Q: What is the target, and where is its binding site?

A: It is an SsgA family regulator of sporulation and cell division from an unclassified Kitasatospora. The site is a mostly helical surface with both hydrophobic and charged side chains. All structures and binding effects here are computed predictions, not experimental measurements.

Q: The target sequence is: MPQIIETVVEASVAGPELRSVRIRFRYYPDDPFALHLDVGGDARRGGHGTVAWIAARELFTAGLRAPAGLGDLRVRPCGADLALLEFHSPSGHAVALISSQELCSFLARTFEAVPAGTEQERVRWPGTVASLLRQST

The starting nanobody, numbered sequentially along its chain, is: QVQLVESGGGLVRTGGSLRLSCAASGSTLFIFAWKWYRQAPGLQREWIATIYSSGRAKYASSVEGRFTGSRENEETVYLYLNNLEPEDTAVYYCEVELLGGGETYWGQGTQVTVSS

Structure prediction before any mutation:
Amino acid sequence: MPQIIETVVEASVAGPELRSVRIRFRYYPDDPFALHLDVGGDARRGGHGTVAWIAARELFTAGLRAPAGLGDLRVRPCGADLALLEFHSPSGHAVALISSQELCSFLARTFEAVPAGTEQERVRWPGTVASLLRQST
Amino acid sequence: QVQLVESGGGLVRTGGSLRLSCAASGSTLFIFAWKWYRQAPGLQREWIATIYSSGRAKYASSVEGRFTGSRENEETVYLYLNNLEPEDTAVYYCEVELLGGGETYWGQGTQVTVSS
Repeated sequence: MPQIIETVVEASVAGPELRSVRIRFRYYPDDPFALHLDVGGDARRGGHGTVAWIAARELFTAGLRAPAGLGDLRVRPCGADLALLEFHSPSGHAVALISSQELCSFLARTFEAVPAGTEQERVRWPGTVASLLRQST
Repeated sequence: QVQLVESGGGLVRTGGSLRLSCAASGSTLFIFAWKWYRQAPGLQREWIATIYSSGRAKYASSVEGRFTGSRENEETVYLYLNNLEPEDTAVYYCEVELLGGGETYWGQGTQVTVSS
């Protein structure tokens, strides 16, 4: 059974005052191209206020090296030690800074579980498609 | 871009030991895995070890228990070759893989010769 890979990273949110929030990163080997992020939330309110984001794993690997992303989530390096995440929504946008090292460590765990270039091997095909592929090989 | 230099090869008698090193320079922050290969004359390259940035290591069955890989820092890994036998004679190569796959980088190799 594939094991979910997750971590919680402290993030600094830009604004009038610097604020700290938590971002939970999750990787599901059976959904190999995506990362799931839960941003913010208040444990006293049962986790209410968390905002869920889904983005390509490749967005983060690319964003560690150079600005990446054109959509609602964008990632880029910020100096030697930080990665900058931009979250865009209809109500506005937010900027968060996280440790590049923690992001690298998390991604490395995901690539140990599902190596780059092998993601298609984890995608579950419907039974009829799988039967056709076996016959054609 | 990453450049690799292997070193530490040489001539050793059967039962001897060597320490190989792979030194990386350039864009080393995002190295995901360090891989060791060897190529004996007339044969194809054989994977022998992977050392991940996490510190975990995997070995080919042909060398497990005799060879040990370790990461010294972000730029250098070692491969300890113990109980060497003449069939271990080969050029040993280091390869690095960056996070996310795609580009891999190779060194020039270092010769290991095991005499009987």

How do they meet?

A: In the binder's CDR1, F30 rests against target L64, R65 and C104, and F32 against target A108, F111 and E112. From CDR2, Y52, S54 and R56 converge on target E112. In CDR3, L99 covers target C104, L107, A108 and F111.

Q: Will the target be bound less tightly after the binder mutations F32->Y and G100->M?

A: Yes, far less tightly, according to the prediction. The mutations add a hydroxyl to the ring facing target F111 and replace a CDR3 glycine that grazes target T61, F111 and A116. No reliable complex emerges, so neither can be singled out. The starting design remains the running best.

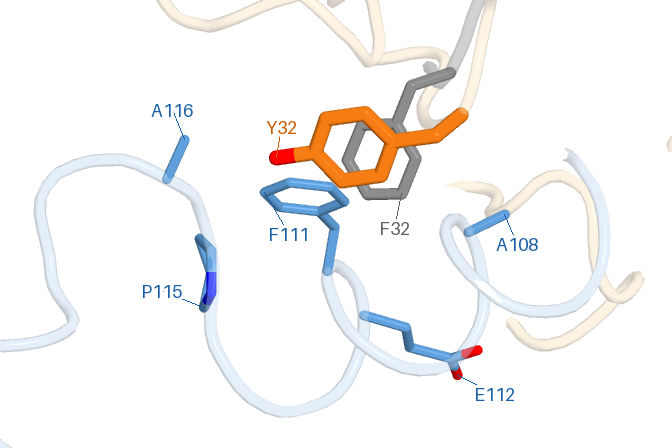
F32->Y beside target A108, F111, E112, P115 and A116, with the old side chain gray, the new one orange and target residues blue. Here and below, any dashes link polar atoms that lie close in one sampled model; a bond that most other predictions lack is treated as absent in the text.

Q: What's the verdict on F32->T, Y52->N and L99->M?

A: Unfavourable, with much weaker predicted binding. The binder gives up two aromatic rings that touch target E112 and exchanges the leucine on the hydrophobic patch for a more flexible chain. Lost packing is a plausible cause, but the new contacts are too uncertain to read.

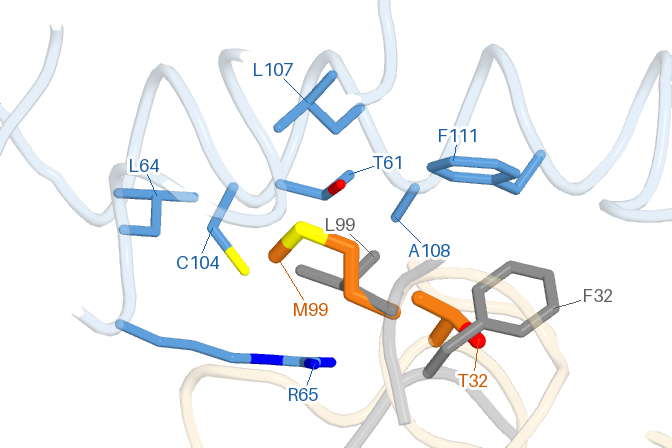
L99->M and F32->T with target T61, L64, R65, C104, L107, A108 and F111.

Q: Are F32->I and Y52->D a gain-of-affinity pair?

A: No, they sharply reduce predicted affinity, and the design finds no convincing placement. Isoleucine is hydrophobic but lacks the broad face that binder F32 lays against target A108 and F111. Aspartate may also be repelled by target E112, which the tyrosine contacts.

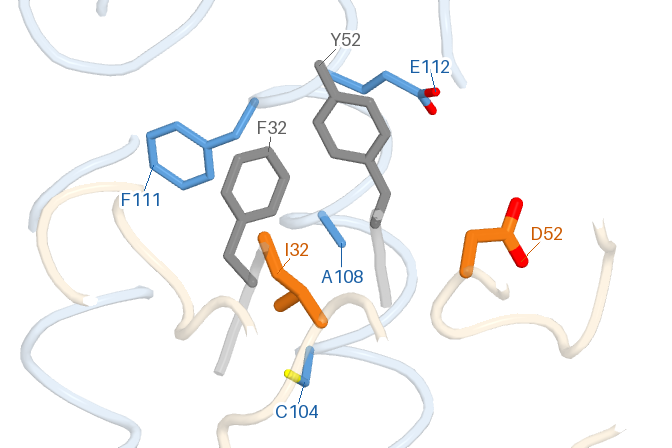
F32->I and Y52->D near target C104, A108, F111 and E112.

Q: Will the target be held less tightly after F32->M, L98->D and L99->R?

A: Yes, binding is expected to be far weaker, with no dependable structure. Binder L98 only brushes target R65, whereas F32 and L99 share the hydrophobic surface around target A108 and F111. Removing a ring and introducing a charge there could both be costly.

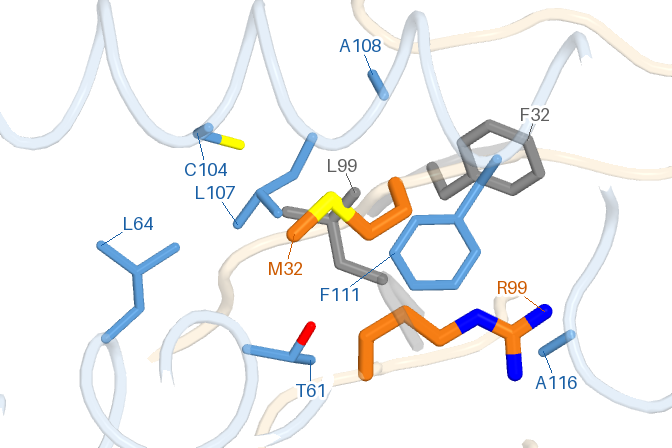
L99->R and F32->M among target T61, L64, C104, L107, A108 and F111.

Q: What's the verdict on Y52->R and S54->T?

A: Neutral. Predicted binding is about unchanged. Binder R52 hardly reaches target E112, where the tyrosine packs, and binder L99 loses target L107. Threonine keeps serine's hydrogen bond to E112 and, with its extra methyl, packs against target A108, R109 and E112. The gains and losses may cancel, and neither mutation is kept.

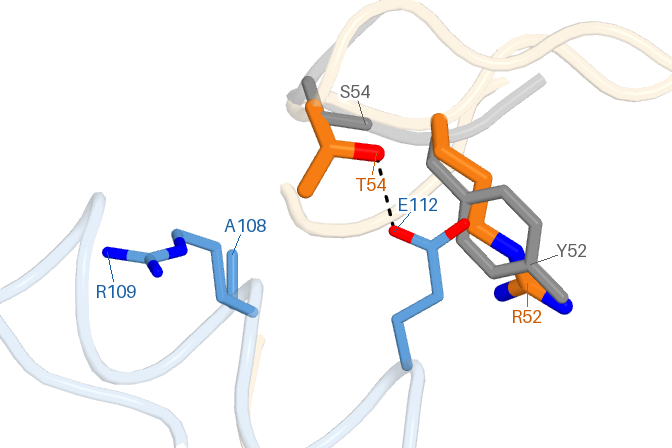
S54->T and Y52->R beside target A108, R109 and E112.

Q: Do L98->R and L99->Y bring a gain in affinity?

A: No, computed affinity drops steeply, and no trustworthy arrangement results. Arginine would put a positive charge near target R65, while tyrosine may be too bulky for leucine's place among target C104, L107, A108 and F111. Either could be responsible.

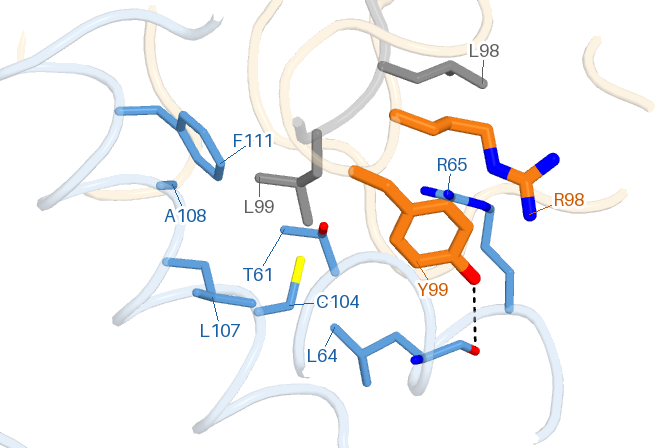
L99->Y and L98->R with target R65, C104, L107, A108 and F111.

Q: Will binding be looser after F32->P alone?

A: Yes, much looser in the model, which cannot settle on a complex. Proline cannot reproduce the ring's reach across target A108, F111 and E112. It also restricts the backbone, so it may distort CDR1 as well as remove packing.

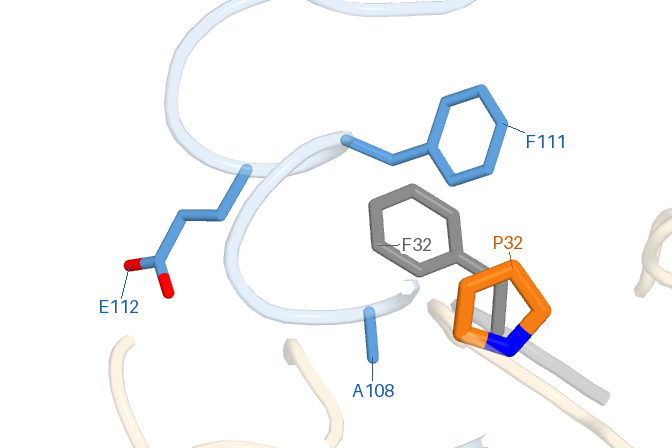
F32->P facing target A108, F111 and E112.

Q: What's the verdict on F32->W and S54->G?

A: Unfavourable, with far weaker binding predicted and no credible fit. Tryptophan stays aromatic but may be too large beside target A108 and F111. Glycine removes the serine hydroxyl at a position that hydrogen bonds to target E112. The two effects cannot be separated.

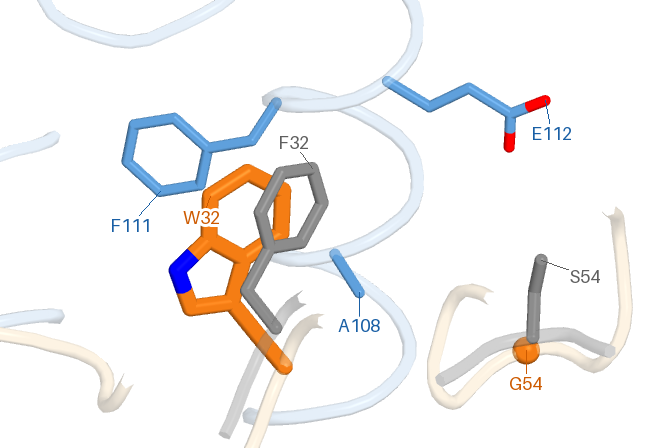
F32->W and S54->G near target A108, F111 and E112.

Q: Is G101->R a gain-of-affinity mutation?

A: Yes, predicted affinity improves. The CDR3 glycine only skims target A116, and the arginine lands near target R65, a like-charge pairing that does not explain the gain. The benefit may be indirect: binder F30 gains a backbone hydrogen bond to target R65 and packing against target S100, while framework E74 meets target Q101. This design becomes the running best.

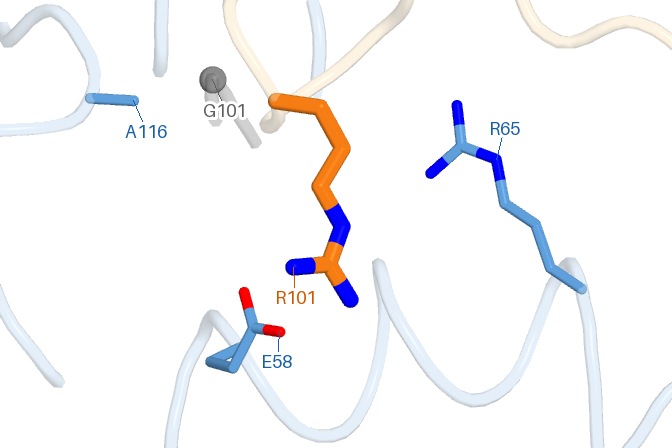
G101->R with target E58, R65 and A116.

Q: With that carried forward, will the target be bound less tightly after L29->R, F32->P and L99->I?

A: Yes, far less tightly by prediction, with no clear bound structure. In the running best, binder L29 scarcely meets target Q101, while L99 spans the hydrophobic patch and makes a backbone hydrogen bond to target R65. F32->P is already damaging alone in the starting design, so this result says little about the other two mutations.

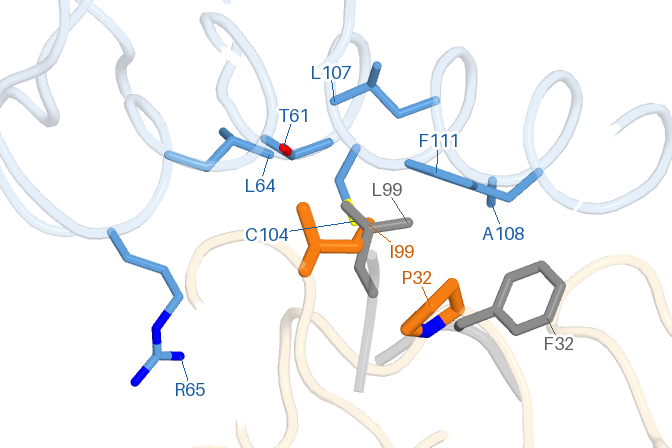
L99->I and F32->P among target T61, R65, C104, L107, A108 and F111.

Q: What's the verdict on F30->V and R56->D?

A: Neutral, with modelled binding about the same. The smaller valine retains target L64 and R65 but loses target S100, C104 and the backbone hydrogen bond. Binder R56 has only a glancing contact with target E112 in the running best, and aspartate packs there despite the matching charge. Binder S54 gains target R109 as binder L99 loses C104. The pair seems tolerated but is not kept.

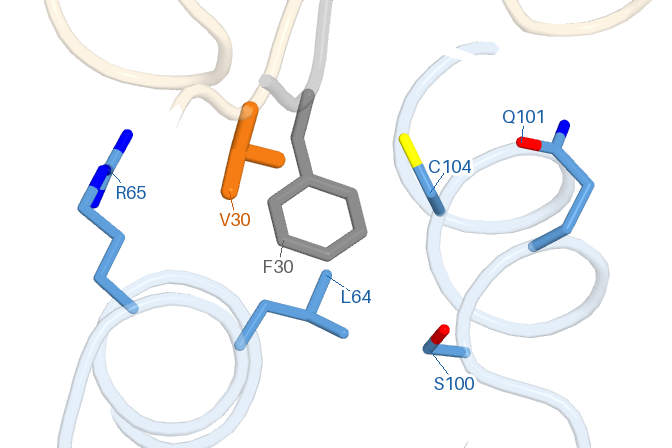
F30->V beside target L64, R65, S100, Q101 and C104.

Q: Is R56->Y a gain-of-affinity mutation?

A: No, it greatly reduces predicted affinity and leaves the binder's placement uncertain. Losing arginine's marginal contact with target E112 hardly explains so large an effect. A rigid, bulky ring may fit poorly in this part of CDR2.

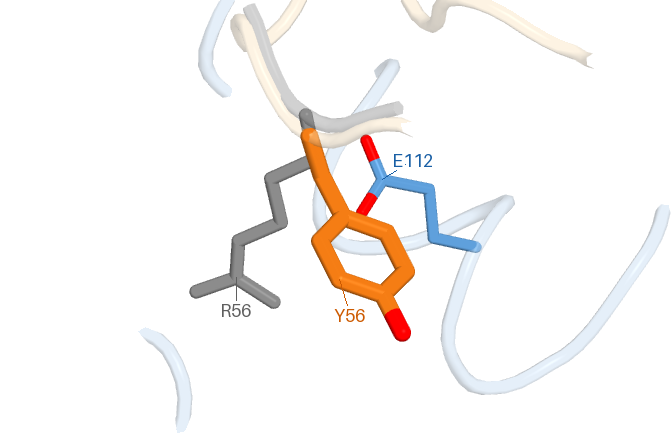
R56->Y next to target E112.

Q: Will the target be bound less tightly after L29->I, L99->I and G100->M?

A: No, more tightly, the model predicts. Binder I29 turns a faint contact with target Q101 into a backbone hydrogen bond. I99 keeps leucine's packing against target T61, C104, L107, A108 and F111, and M100 lies against target R65, offering a flexible nonpolar side chain where glycine has none.

Binder positions 30 and 99 lose their backbone hydrogen bonds to R65, but binder E103 gains a salt bridge with it. Binder R101 no longer sits close to that positive charge and rests against target A116. Better charge pairing may contribute, though no single mutation can take the credit. All three join the running best.

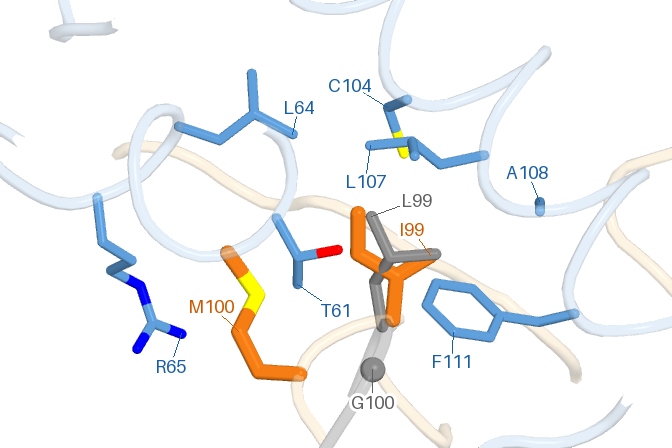
L99->I and G100->M with target T61, R65, C104, L107, A108 and F111.

Q: What's the verdict on F32->Y and R56->N?

A: Favourable: predicted binding improves. Tyrosine preserves the ring's contacts with target A108, F111 and E112. Asparagine hydrogen bonds to E112, replacing the salt bridge that arginine makes in the running best. Binder I29 trades its hydrogen bond for packing against target S100, Q101 and C104.

Both mutations are carried forward, with their separate contributions unknown. The binder now has Y32 and M100, the pair that fares so badly in the starting design, which suggests that their effect depends on the surrounding residues.

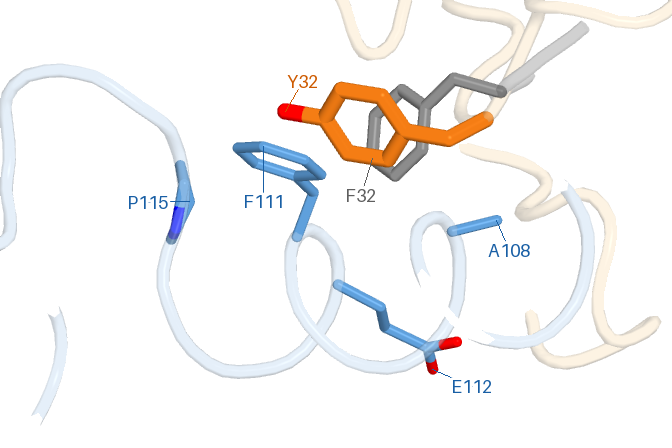
F32->Y facing target A108, F111, E112 and P115.

Q: Is Y32->M a gain-of-affinity mutation?

A: No, it reduces computed affinity. Methionine still touches target A108 and F111 but lacks tyrosine's contact with target E112, and binder R101 loses target A116. As this is the only mutation, it suggests that a flat ring covers this stretch of helix better than a flexible chain does.

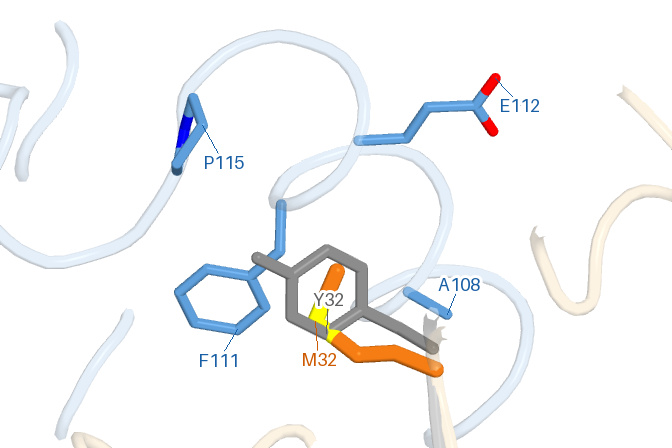
Y32->M beside target A108, F111, E112 and P115.

Q: Will the target be held less tightly after S53->I and E103->D?

A: Yes, the predicted loss is large. Binder position 53 only grazes target A108 either way, and aspartate keeps the salt bridge to target R65, so the local contacts do not explain it. Elsewhere, binder F30, Y32 and I99 lose packing against target R65, E112 and T61, respectively. The shorter acid or the bulkier CDR2 residue may shift how the binder sits.

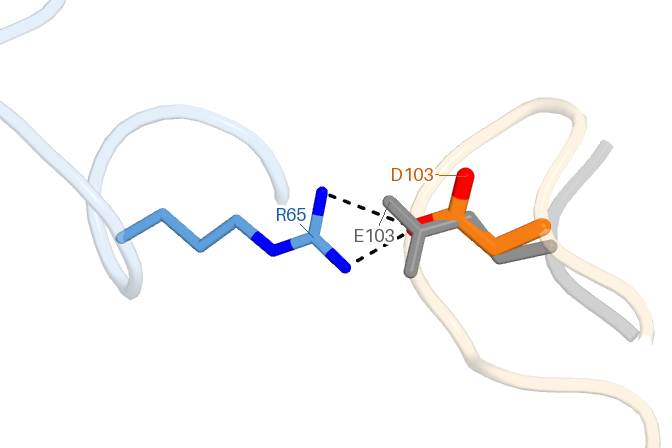
E103->D next to target R65.

Q: What's the verdict on R101->S?

A: Unfavourable, with weaker binding expected. In the running best, binder R101 forms a salt bridge with target E58 and leans on target A116. Serine is short and uncharged, leaving just a trace of the A116 contact. Arginine's reach and charge probably both matter here, and it stays.

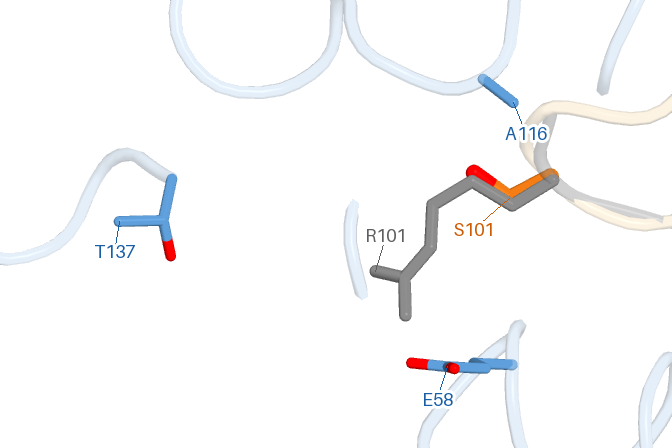
R101->S with target E58, A116 and T137.

Q: Do Y32->V and Y52->V give a gain in affinity?

A: No, predicted affinity falls a long way, and no well-defined complex forms in the model. Both tyrosines contact target E112, with binder Y32 also covering target A108 and F111. Two short, branched valines probably cannot fill that space. The running best is unchanged.

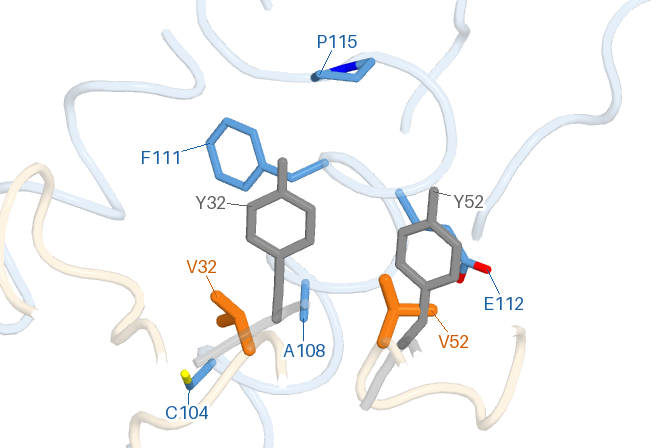
Y32->V and Y52->V near target C104, A108, F111, E112 and P115.

Q: Which design is best overall?

A: The one carrying L29->I, F32->Y, R56->N, L99->I, G100->M and G101->R. It is predicted to bind far better than the start, and its interface is modelled with confidence.

Its sequence is: QVQLVESGGGLVRTGGSLRLSCAASGSTIFIYAWKWYRQAPGLQREWIATIYSSGNAKYASSVEGRFTGSRENEETVYLYLNNLEPEDTAVYYCEVELIMRGETYWGQGTQVTVSS

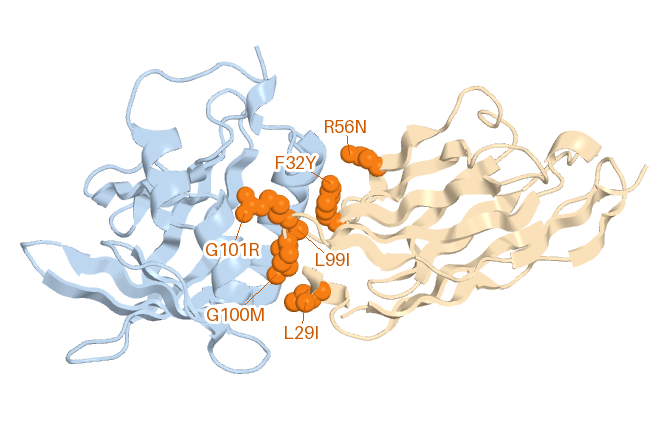
The whole final complex, with the target pale blue, the binder pale orange and side chains that differ from the start as orange spheres.

Q: What does this target want from a binder?

A: The predictions favour hydrophobic cover at the centre of the site. That means phenylalanine or tyrosine at binder position 32, over target A108, F111 and E112, and leucine or isoleucine at 99, against target L107 and F111. Binder I29 and F30 extend the cover around target C104, although valine at 30 is tolerated in one pairing.

Around that centre, they favour partners for the target's charges. Binder R101 pairs with target E58, while binder E103 and M100 give target R65 a salt bridge and packing. Target E112 takes packing from binder Y52 and hydrogen bonds from small polar residues at 54 and 56, with no salt bridge required.

They disfavour proline or methionine at binder position 32, tyrosine at 56 and serine at 101, each seen alone. Smaller residues or tryptophan at 32, arginine or tyrosine at 99, and S53->I with E103->D also look best avoided, though that evidence comes only from combined mutations.